The target is an acylphosphatase from Streptomyces.

Target sequence: MYRKRVIVSGAVQGVFFRDTCRATAAAQGVHGWVRNLPDSSVEAVFEGETGAVEQLVDWAHEGPPTAGVEHVEVYGEEPEGLDGFEIRETPPSGLSSDPSSGPPPGPDSAPLSGPQSGPPPGPSSAPPPDQDVPGASGGPSGP

Starting binder sequence: PLSRKEKIKLLLKLYDYLSEYEYYPEFAEEWRRIRAKYFPNLKGSSYEAVLARLEKMSDEELEELIRAFIEFRRKVESA

Predicted structure:
Amino acid sequence: MYRKRVIVSGAVQGVFFRDTCRATAAAQGVHGWVRNLPDSSVEAVFEGETGAVEQLVDWAHEGPPTAGVEHVEVYGEEPEGLDGFEIRETPPSGLSSDPSSGPPPGPDSAPLSGPQSGPPPGPSSAPPPDQDVPGASGGPSGP
Amino acid sequence: PLSRKEKIKLLLKLYDYLSEYEYYPEFAEEWRRIRAKYFPNLKGSSYEAVLARLEKMSDEELEELIRAFIEFRRKVESA
């Protein structure tokens, strides 16, 4: 039994990261959970057979095709005997110890914060090239 | 107005964001009700499954769902 925790940063919320993570883990018999964090990152725990867990950690460096992963922190932990793989709720933002801006909920703030900083999108005419290009210059100023 | 393609893209983002409220006791019943109405017989919440369902909706259904998701988002953000 083997356990890893990852913290994934970048354009990783609002892109089906959590559901794709759950499906990928389930397909490989990996147990654990995944959740969004208030600082716009994603946290996951993978528990199971060593090779399968390492494949999930490798997958997290890429994420789903809609994601722009910039950084992955990886931590080893002792297994606790998890069974199944679930999506968990976002913890309160007080856990991040950065209270300067309350958790701005909603995907329209995080996904619009800028271009993906990972590799450029694939061919722009590929099936999922429809990056939303709304008037993000107006910036969400209120509530 | 949003094109059909833009409506579907918006709905995918909103679905992913709002789906976590299944795990919040205060909002779980409302989320499940919306999901049952617009996504009957959907197994799981994969990108492909949600997209395939959205692509079968009429423009009127897509617009109705956008209103339902925005209203639900407003409730969860004000709680």
């Amino acid at each position: 039994m083997y356990r890893k925790r990852v913290i994934v940063s970048g354009a990783v919320q609002g892109v089906f990261f959590r559901d794709t993570c759950r499906a990928t883990a389930a397909a490989q018999g990996v147990h654990g959970w995944v959740r969004n964090l208030p600082d716009s990152s994603v946290e996951a725990v993978f528990e199971g057979e060593t090779g399968a867990v390492e494949q999930l950690v490798d997958w997290a460096h890429e994420g789903p095709p809609t994601a722009g992963v910039e950084h992955v922190e990886v931590y080893g932990e002792e297994p606790e005997g998890l069974d199944g793989f679930e999506i968990r709720e976002t913890p309160p933002s007080g856990l991040s110890s950065d209270p300067s801006s309350g958790p701005p909920p909603g995907p329209d703030s995080a996904p619009l914060s800028g271009p993906q900083s990972g590799p450029p999108p694939g061919p722009s005419s590929a099936p999922p090239p429809d990056q939303d290009v709304p008037g993000a210059s107006g910036g969400p100023s209120g509530p | 107005p949003l094109s059909r393609k833009e409506k579907i893209k918006l709905l995918l983002k909103l679905y992913d964001y709002l789906s976590e409220y299944e795990y919040y006791p205060e909002f779980a019943e409302e989320w499940r009700r919306i999901r049952a109405k617009y996504f009957p017989n959907l197994k799981g919440s994969s990108y492909e499954a949600v997209l395939a369902r959205l692509e079968k909706m009429s423009d009127e259904e897509l617009e109705e769902l956008i209103r339902a998701f925005i209203e639900f988002r407003r409730k969860v953000e004000s709680a």

Every structure and binding effect described here is predicted by computation, not measured.

## Round 1: position 9

The starting binder is the first reference. Its Lys9, in helix 1, has no steady target contact. Is binding impaired by mutating lysine 9 to arginine?

Prediction: No, it's preserved. The pose shifts, but Arg9 finds no lasting partner either, and the charge is unchanged. The reference stays.

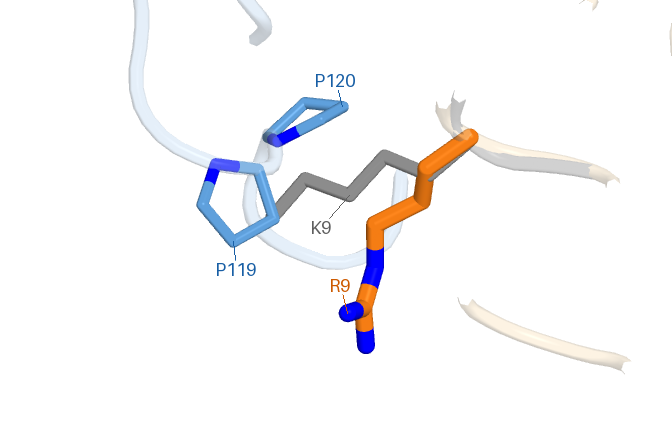
Lysine 9 to arginine near target Pro119 and Pro120, with the old side chain gray, the new one orange and target residues blue. Dashes in these pictures mark polar contacts in a single prediction; a bond that most other predictions lack is treated as absent in the text.

## Round 2: positions 17 and 45

Binder Tyr17, in helix 1, rests against target Pro105, while loop residue Ser45 grazes target Phe16 and Asp19. Which direction does binding move with tyrosine 17 to glycine and serine 45 to asparagine?

Prediction: Nowhere; it stays about flat. Gly17 brushes target Arg18, and Asn45 keeps serine's faint contacts. Binder Tyr24 gains a hydrogen bond to target Glu89, while binder Glu20 loses one to target Thr90. The tyrosine at 17 seems dispensable, but neither mutation is kept.

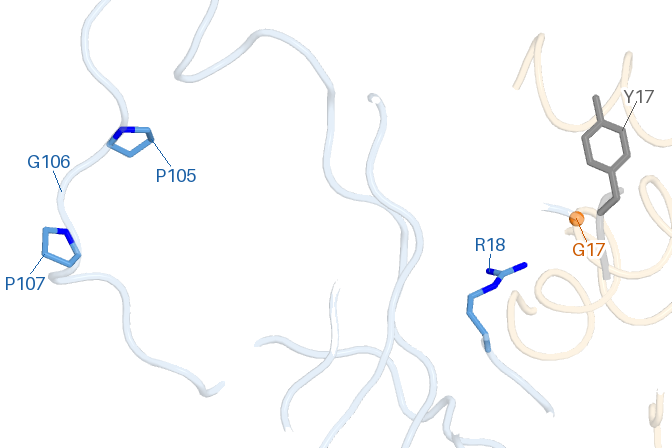
Tyrosine 17 to glycine, with target Arg18 and Pro105 to Pro107.

## Round 3: positions 20 and 45

Binder Glu20, in helix 1, forms a salt bridge with target Arg18 and hydrogen bonds with target Thr90; binder Ser45 is peripheral. Would glutamate 20 to proline with serine 45 to glutamate change binding?

Prediction: Yes, it weakens, and no reliable pose emerges. Proline lacks the carboxylate and disrupts helices, making it the likelier cause, though the mutations are not separated. Both are dropped.

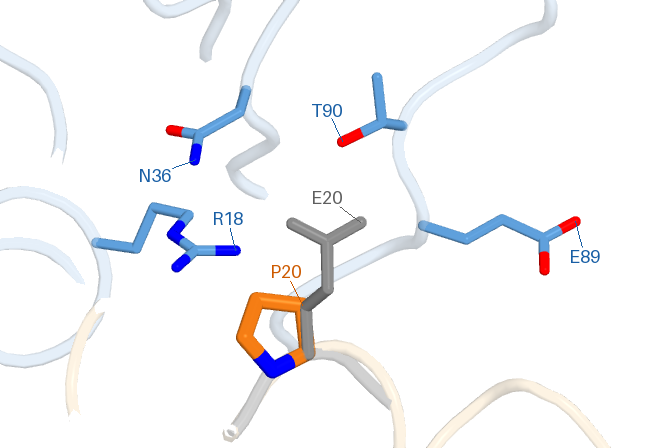
Glutamate 20 to proline, overlaid on the reference pose, with target Arg18, Asn36, Glu89 and Thr90.

## Round 4: positions 17, 45 and 73

Binder Tyr17 meets target Pro105, Ser45 skims the interface, and Arg73, in helix 4, has no stable contact. Is binding preserved with tyrosine 17 to glycine, serine 45 to asparagine and arginine 73 to glutamate?

Prediction: Yes, essentially preserved. Binder Tyr23 reaches target Pro120, and binder Glu20 again loses a hydrogen bond to target Thr90. Glu73 stays unengaged, which may be why its reversed charge adds little to round 2. Nothing carries forward.

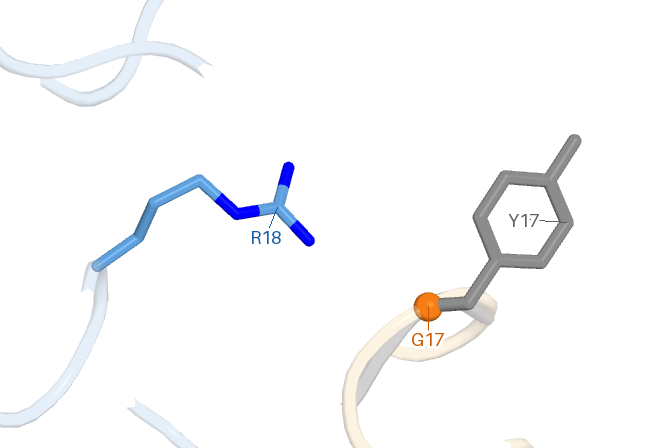
Tyrosine 17 to glycine beside target Arg18.

## Round 5: positions 5, 12 and 20

In binder helix 1, Lys5 has no regular partner, Leu12 leans on target Phe16, and Glu20 holds target Arg18 and Thr90. Is combining lysine 5 to arginine, leucine 12 to threonine and glutamate 20 to tryptophan an upgrade or a downgrade for binding?

Prediction: A downgrade, with the binder's placement uncertain. Threonine offers less hydrophobic surface and tryptophan cannot form a salt bridge, so either could be responsible. The reference stands.

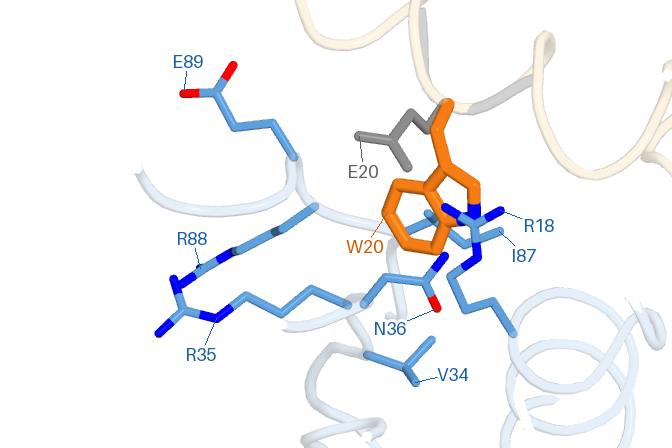
Glutamate 20 to tryptophan, overlaid on the reference pose, near target Arg18, Asn36 and Glu89.

## Round 6: positions 23, 24 and 45

Binder Tyr23, in helix 1, grazes target Ile87 and Glu89. In the binder's loops, Tyr24 brushes target Thr90, and Ser45 brushes target Phe16 and Asp19. Is binding impaired by tyrosine 23 to tryptophan, tyrosine 24 to aspartate and serine 45 to glutamate?

Prediction: No, it's preserved, in a different pose. The larger Trp23 settles against target Ile87 and Glu89, Asp24 has no steady contact, and Glu45 remains marginal. Gains and losses may cancel, and none of these is kept. Tolerance of Glu45 here points further toward proline as the problem in round 3.

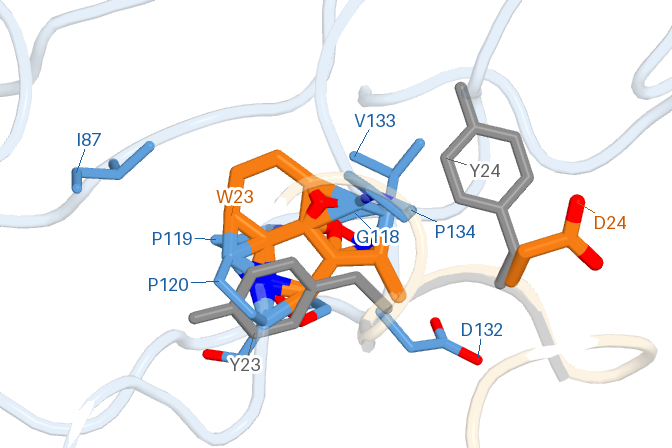
Tyrosine 23 to tryptophan and tyrosine 24 to aspartate, with target residues including Ile87 and Pro120.

## Round 7: position 17

Binder Tyr17 still lies against target Pro105. Which direction does binding move with tyrosine 17 to histidine?

Prediction: Upward. His17 sits against target Gly14, and in the shifted pose binder Tyr23 hydrogen-bonds to target Arg22. A compact ring may fit this target loop better than tyrosine while supplying contact that glycine cannot. This variant becomes the reference.

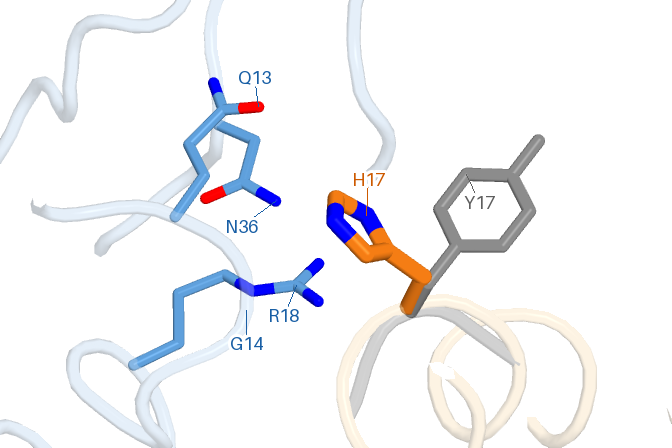
Tyrosine 17 to histidine, with target Gln13, Gly14, Arg18 and Asn36.

## Round 8: position 55

Binder Glu55, in helix 3, makes no lasting target contact. Would glutamate 55 to lysine make the binder hold the target any differently?

Prediction: Yes, more weakly. Lys55 is also unengaged. As the pose shifts, binder Tyr23 loses its hydrogen bond to target Arg22, and binder Tyr24 gains one to target Glu89. These contacts do not clearly explain the decline. The reference stays.

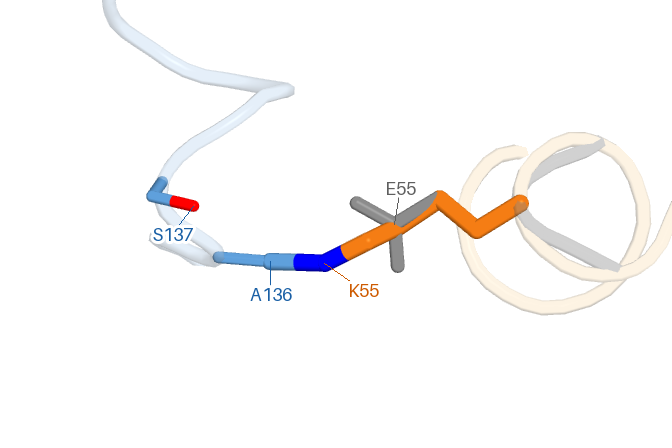
Glutamate 55 to lysine, with target Ala136 and Ser137.

## Round 9: positions 24 and 48

Binder Tyr24 now lies against target Glu89, while Glu48, in helix 3, has no steady partner. Is binding preserved with tyrosine 24 to asparagine and glutamate 48 to leucine?

Prediction: Preserved and greatly improved. Asn24 both touches and hydrogen-bonds to target Glu89, and Leu48 stays unengaged. A short, neutral amide plausibly suits that carboxylate better than the aspartate of round 6. However, tyrosine made such a bond in rounds 2 and 8 without a gain, and Leu48 could contribute indirectly. Both mutations enter the reference.

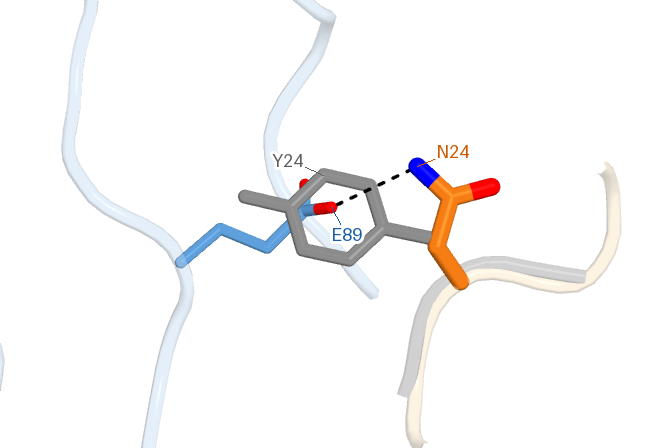
Tyrosine 24 to asparagine beside target Glu89.

## Round 10: positions 47 and 50

In binder helix 3, Tyr47 contacts target Phe16 and Thr66, and Val50 also presses on that phenylalanine. Is tyrosine 47 to tryptophan with valine 50 to alanine an upgrade or a downgrade for binding?

Prediction: A large downgrade. Trp47 keeps both contacts, but Ala50 scarcely reaches target Phe16. Looser hydrophobic packing is a likely cause, though tryptophan's bulk may also interfere. Both are discarded.

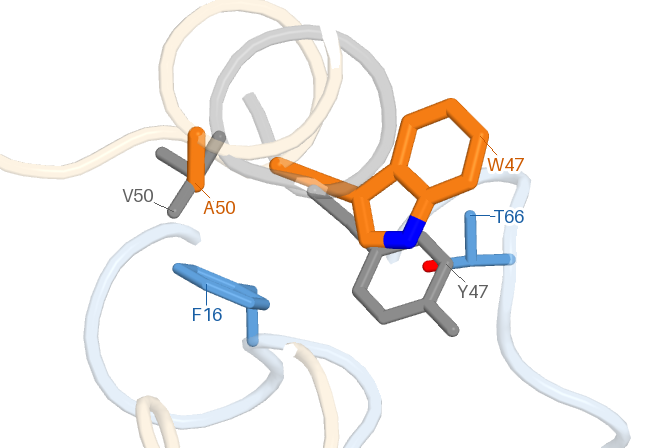
Tyrosine 47 to tryptophan and valine 50 to alanine, with target Phe16 and Thr66.

## Round 11: position 47

Binder Tyr47 spans target Phe16 and Thr66. Is binding impaired by tyrosine 47 to histidine alone?

Prediction: Yes, severely. His47 still meets target Phe16 but loses target Thr66. The smaller, more polar ring probably covers this patch less well, so tyrosine stays.

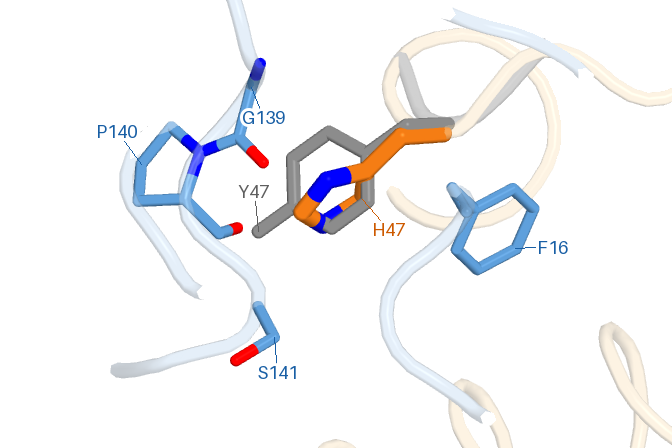
Tyrosine 47 to histidine, with target Phe16 and Gly139 to Ser141.

## Round 12: positions 13 and 16

In binder helix 1, Lys13 rests on target Gly14. Binder Asp16 hydrogen-bonds to the backbone of target Gly14, Val15 and Phe16, and forms a salt bridge with target Arg18. Which direction does binding move with lysine 13 to glutamine and aspartate 16 to arginine?

Prediction: Sharply downward, leaving no dependable pose. Backbone NH groups and a nearby arginine make a natural site for a carboxylate, so the charge reversal is the likelier culprit. Neither mutation is kept.

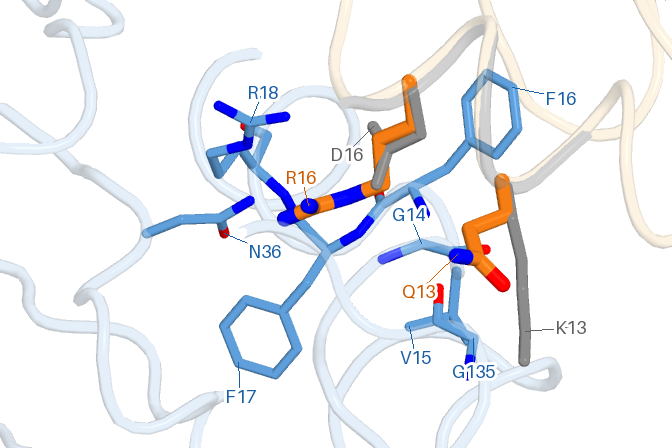
Aspartate 16 to arginine and lysine 13 to glutamine, overlaid on the reference pose, near target Gly14 to Arg18.

## Round 13: positions 16, 17 and 50

Binder Asp16 grips the target loop and Arg18, binder His17 now touches target Gln13, and binder Val50 meets target Phe16. Would aspartate 16 to asparagine, histidine 17 to lysine and valine 50 to leucine alter binding?

Prediction: Yes, it becomes much weaker, and the pose is unresolved. Asparagine keeps aspartate's shape without its charge, hinting that the charge matters, but the other mutations could share the blame. The reference holds.

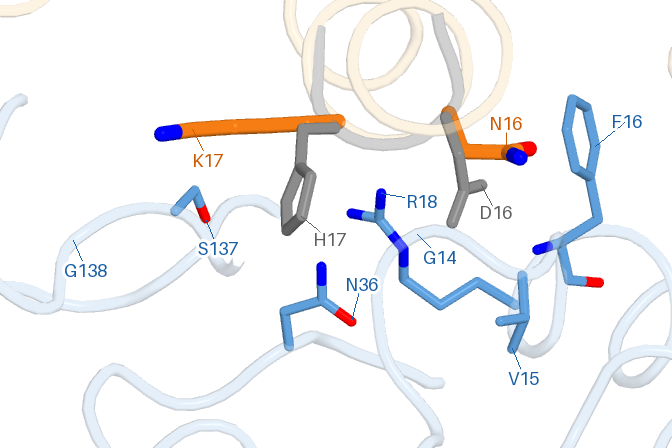
Aspartate 16 to asparagine and histidine 17 to lysine, overlaid on the reference pose, near target Gly14 to Phe16 and Arg18.

## Round 14: positions 13, 16 and 47

Binder Lys13 and Asp16 engage the target's Gly14 loop, and binder Tyr47 covers target Phe16 and Thr66. Is binding preserved with lysine 13 to valine, aspartate 16 to phenylalanine and tyrosine 47 to histidine?

Prediction: No, it's greatly reduced, with no trustworthy placement. His47 was already costly alone, and phenylalanine at 16 cannot reproduce aspartate's polar bonds, probably adding to the damage. All are dropped.

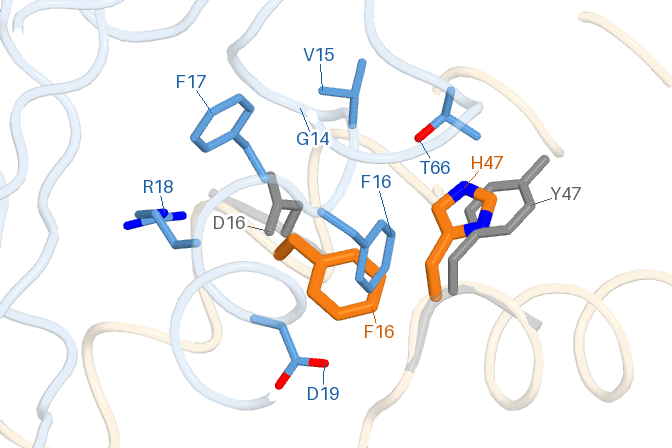
Aspartate 16 to phenylalanine and tyrosine 47 to histidine, overlaid on the reference pose, with target Gly14 to Asp19 and Thr66.

## Round 15: positions 37, 45 and 55

Binder Lys37, in helix 2, and Glu55 lack steady contacts, while Ser45 skims target Phe16 and Asp19. Is combining lysine 37 to arginine, serine 45 to asparagine and glutamate 55 to lysine an upgrade or a downgrade for binding?

Prediction: An upgrade. The pose shifts, yet Arg37 and Lys55 remain unengaged and Asn45 marginal, so contacts do not explain the gain. Lys55 alone was unfavorable in round 8, suggesting that context matters. All three join the reference.

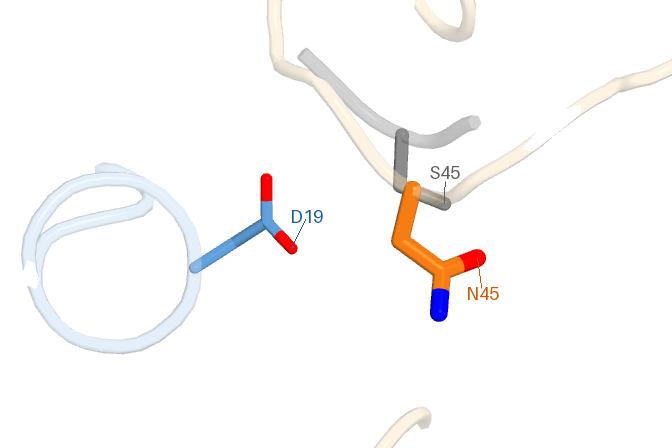
Serine 45 to asparagine beside target Asp19.

## Round 16: position 12

Binder Leu12 nestles against target Phe16. Is binding impaired by leucine 12 to methionine?

Prediction: Yes, impaired. Met12 retains the contact, but the binder adopts a different pose. Leucine's branched shape may seat the ring better than flexible methionine, and it stays.

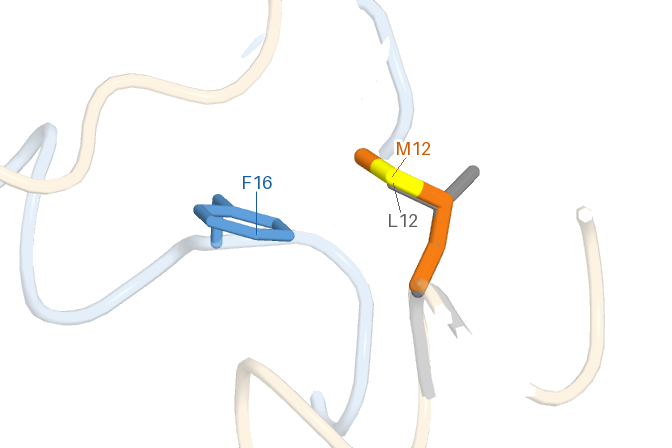
Leucine 12 to methionine beside target Phe16.

## Round 17: positions 20, 23 and 47

Binder Glu20 engages target Arg18, Glu89 and Thr90, binder Tyr23 now has no steady contact, and binder Tyr47 meets target Phe16 and Thr66. Which direction does binding move with glutamate 20 to arginine, tyrosine 23 to glutamate and tyrosine 47 to aspartate?

Prediction: Steeply downward, without a credible pose. Arg20 would face the like charge of target Arg18, and Asp47 would replace aromatic packing with a charge. Either might suffice, and the reference stands.

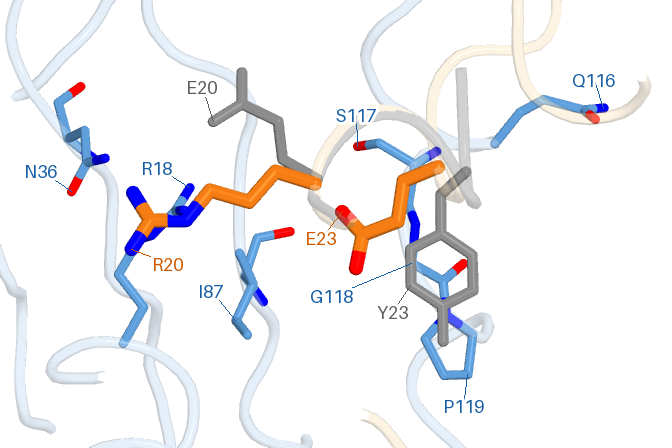
Glutamate 20 to arginine and tyrosine 23 to glutamate, overlaid on the reference pose, with target residues including Arg18, Asn36 and Ile87.

## What the predictions favor

The best design comes from round 15 and carries His17, Asn24, Arg37, Asn45, Leu48 and Lys55. It is predicted to bind far better than the start, through a confidently modelled interface.

Final binder sequence: PLSRKEKIKLLLKLYDHLSEYEYNPEFAEEWRRIRARYFPNLKGNSYLAVLARLKKMSDEELEELIRAFIEFRRKVESA

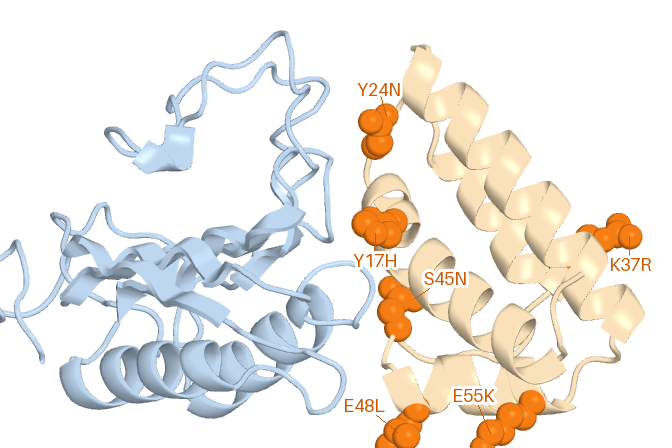
The final complex, with the target pale blue, the binder pale orange and side chains that differ from the start as orange spheres.

The predictions favor two acidic anchors on binder helix 1: Asp16 for the target's Gly14 to Phe16 backbone and Arg18, and Glu20 for target Arg18 and Thr90. Every variant replacing either loses predicted binding, though neither is mutated alone.

They also favor a fitted hydrophobic cradle around target Phe16, built from binder Leu12, Tyr15, Tyr47 and Val50, with Tyr47 extending to target Thr66. At the edges, they favor a compact histidine at binder position 17 beside target Gln13 and Gly14 and, more tentatively, a neutral asparagine at 24 for target Glu89.

The changes to avoid, on these predictions, are removing or reversing the anchors' charges and reshaping the cradle, where even another hydrophobic or aromatic side chain can be costly.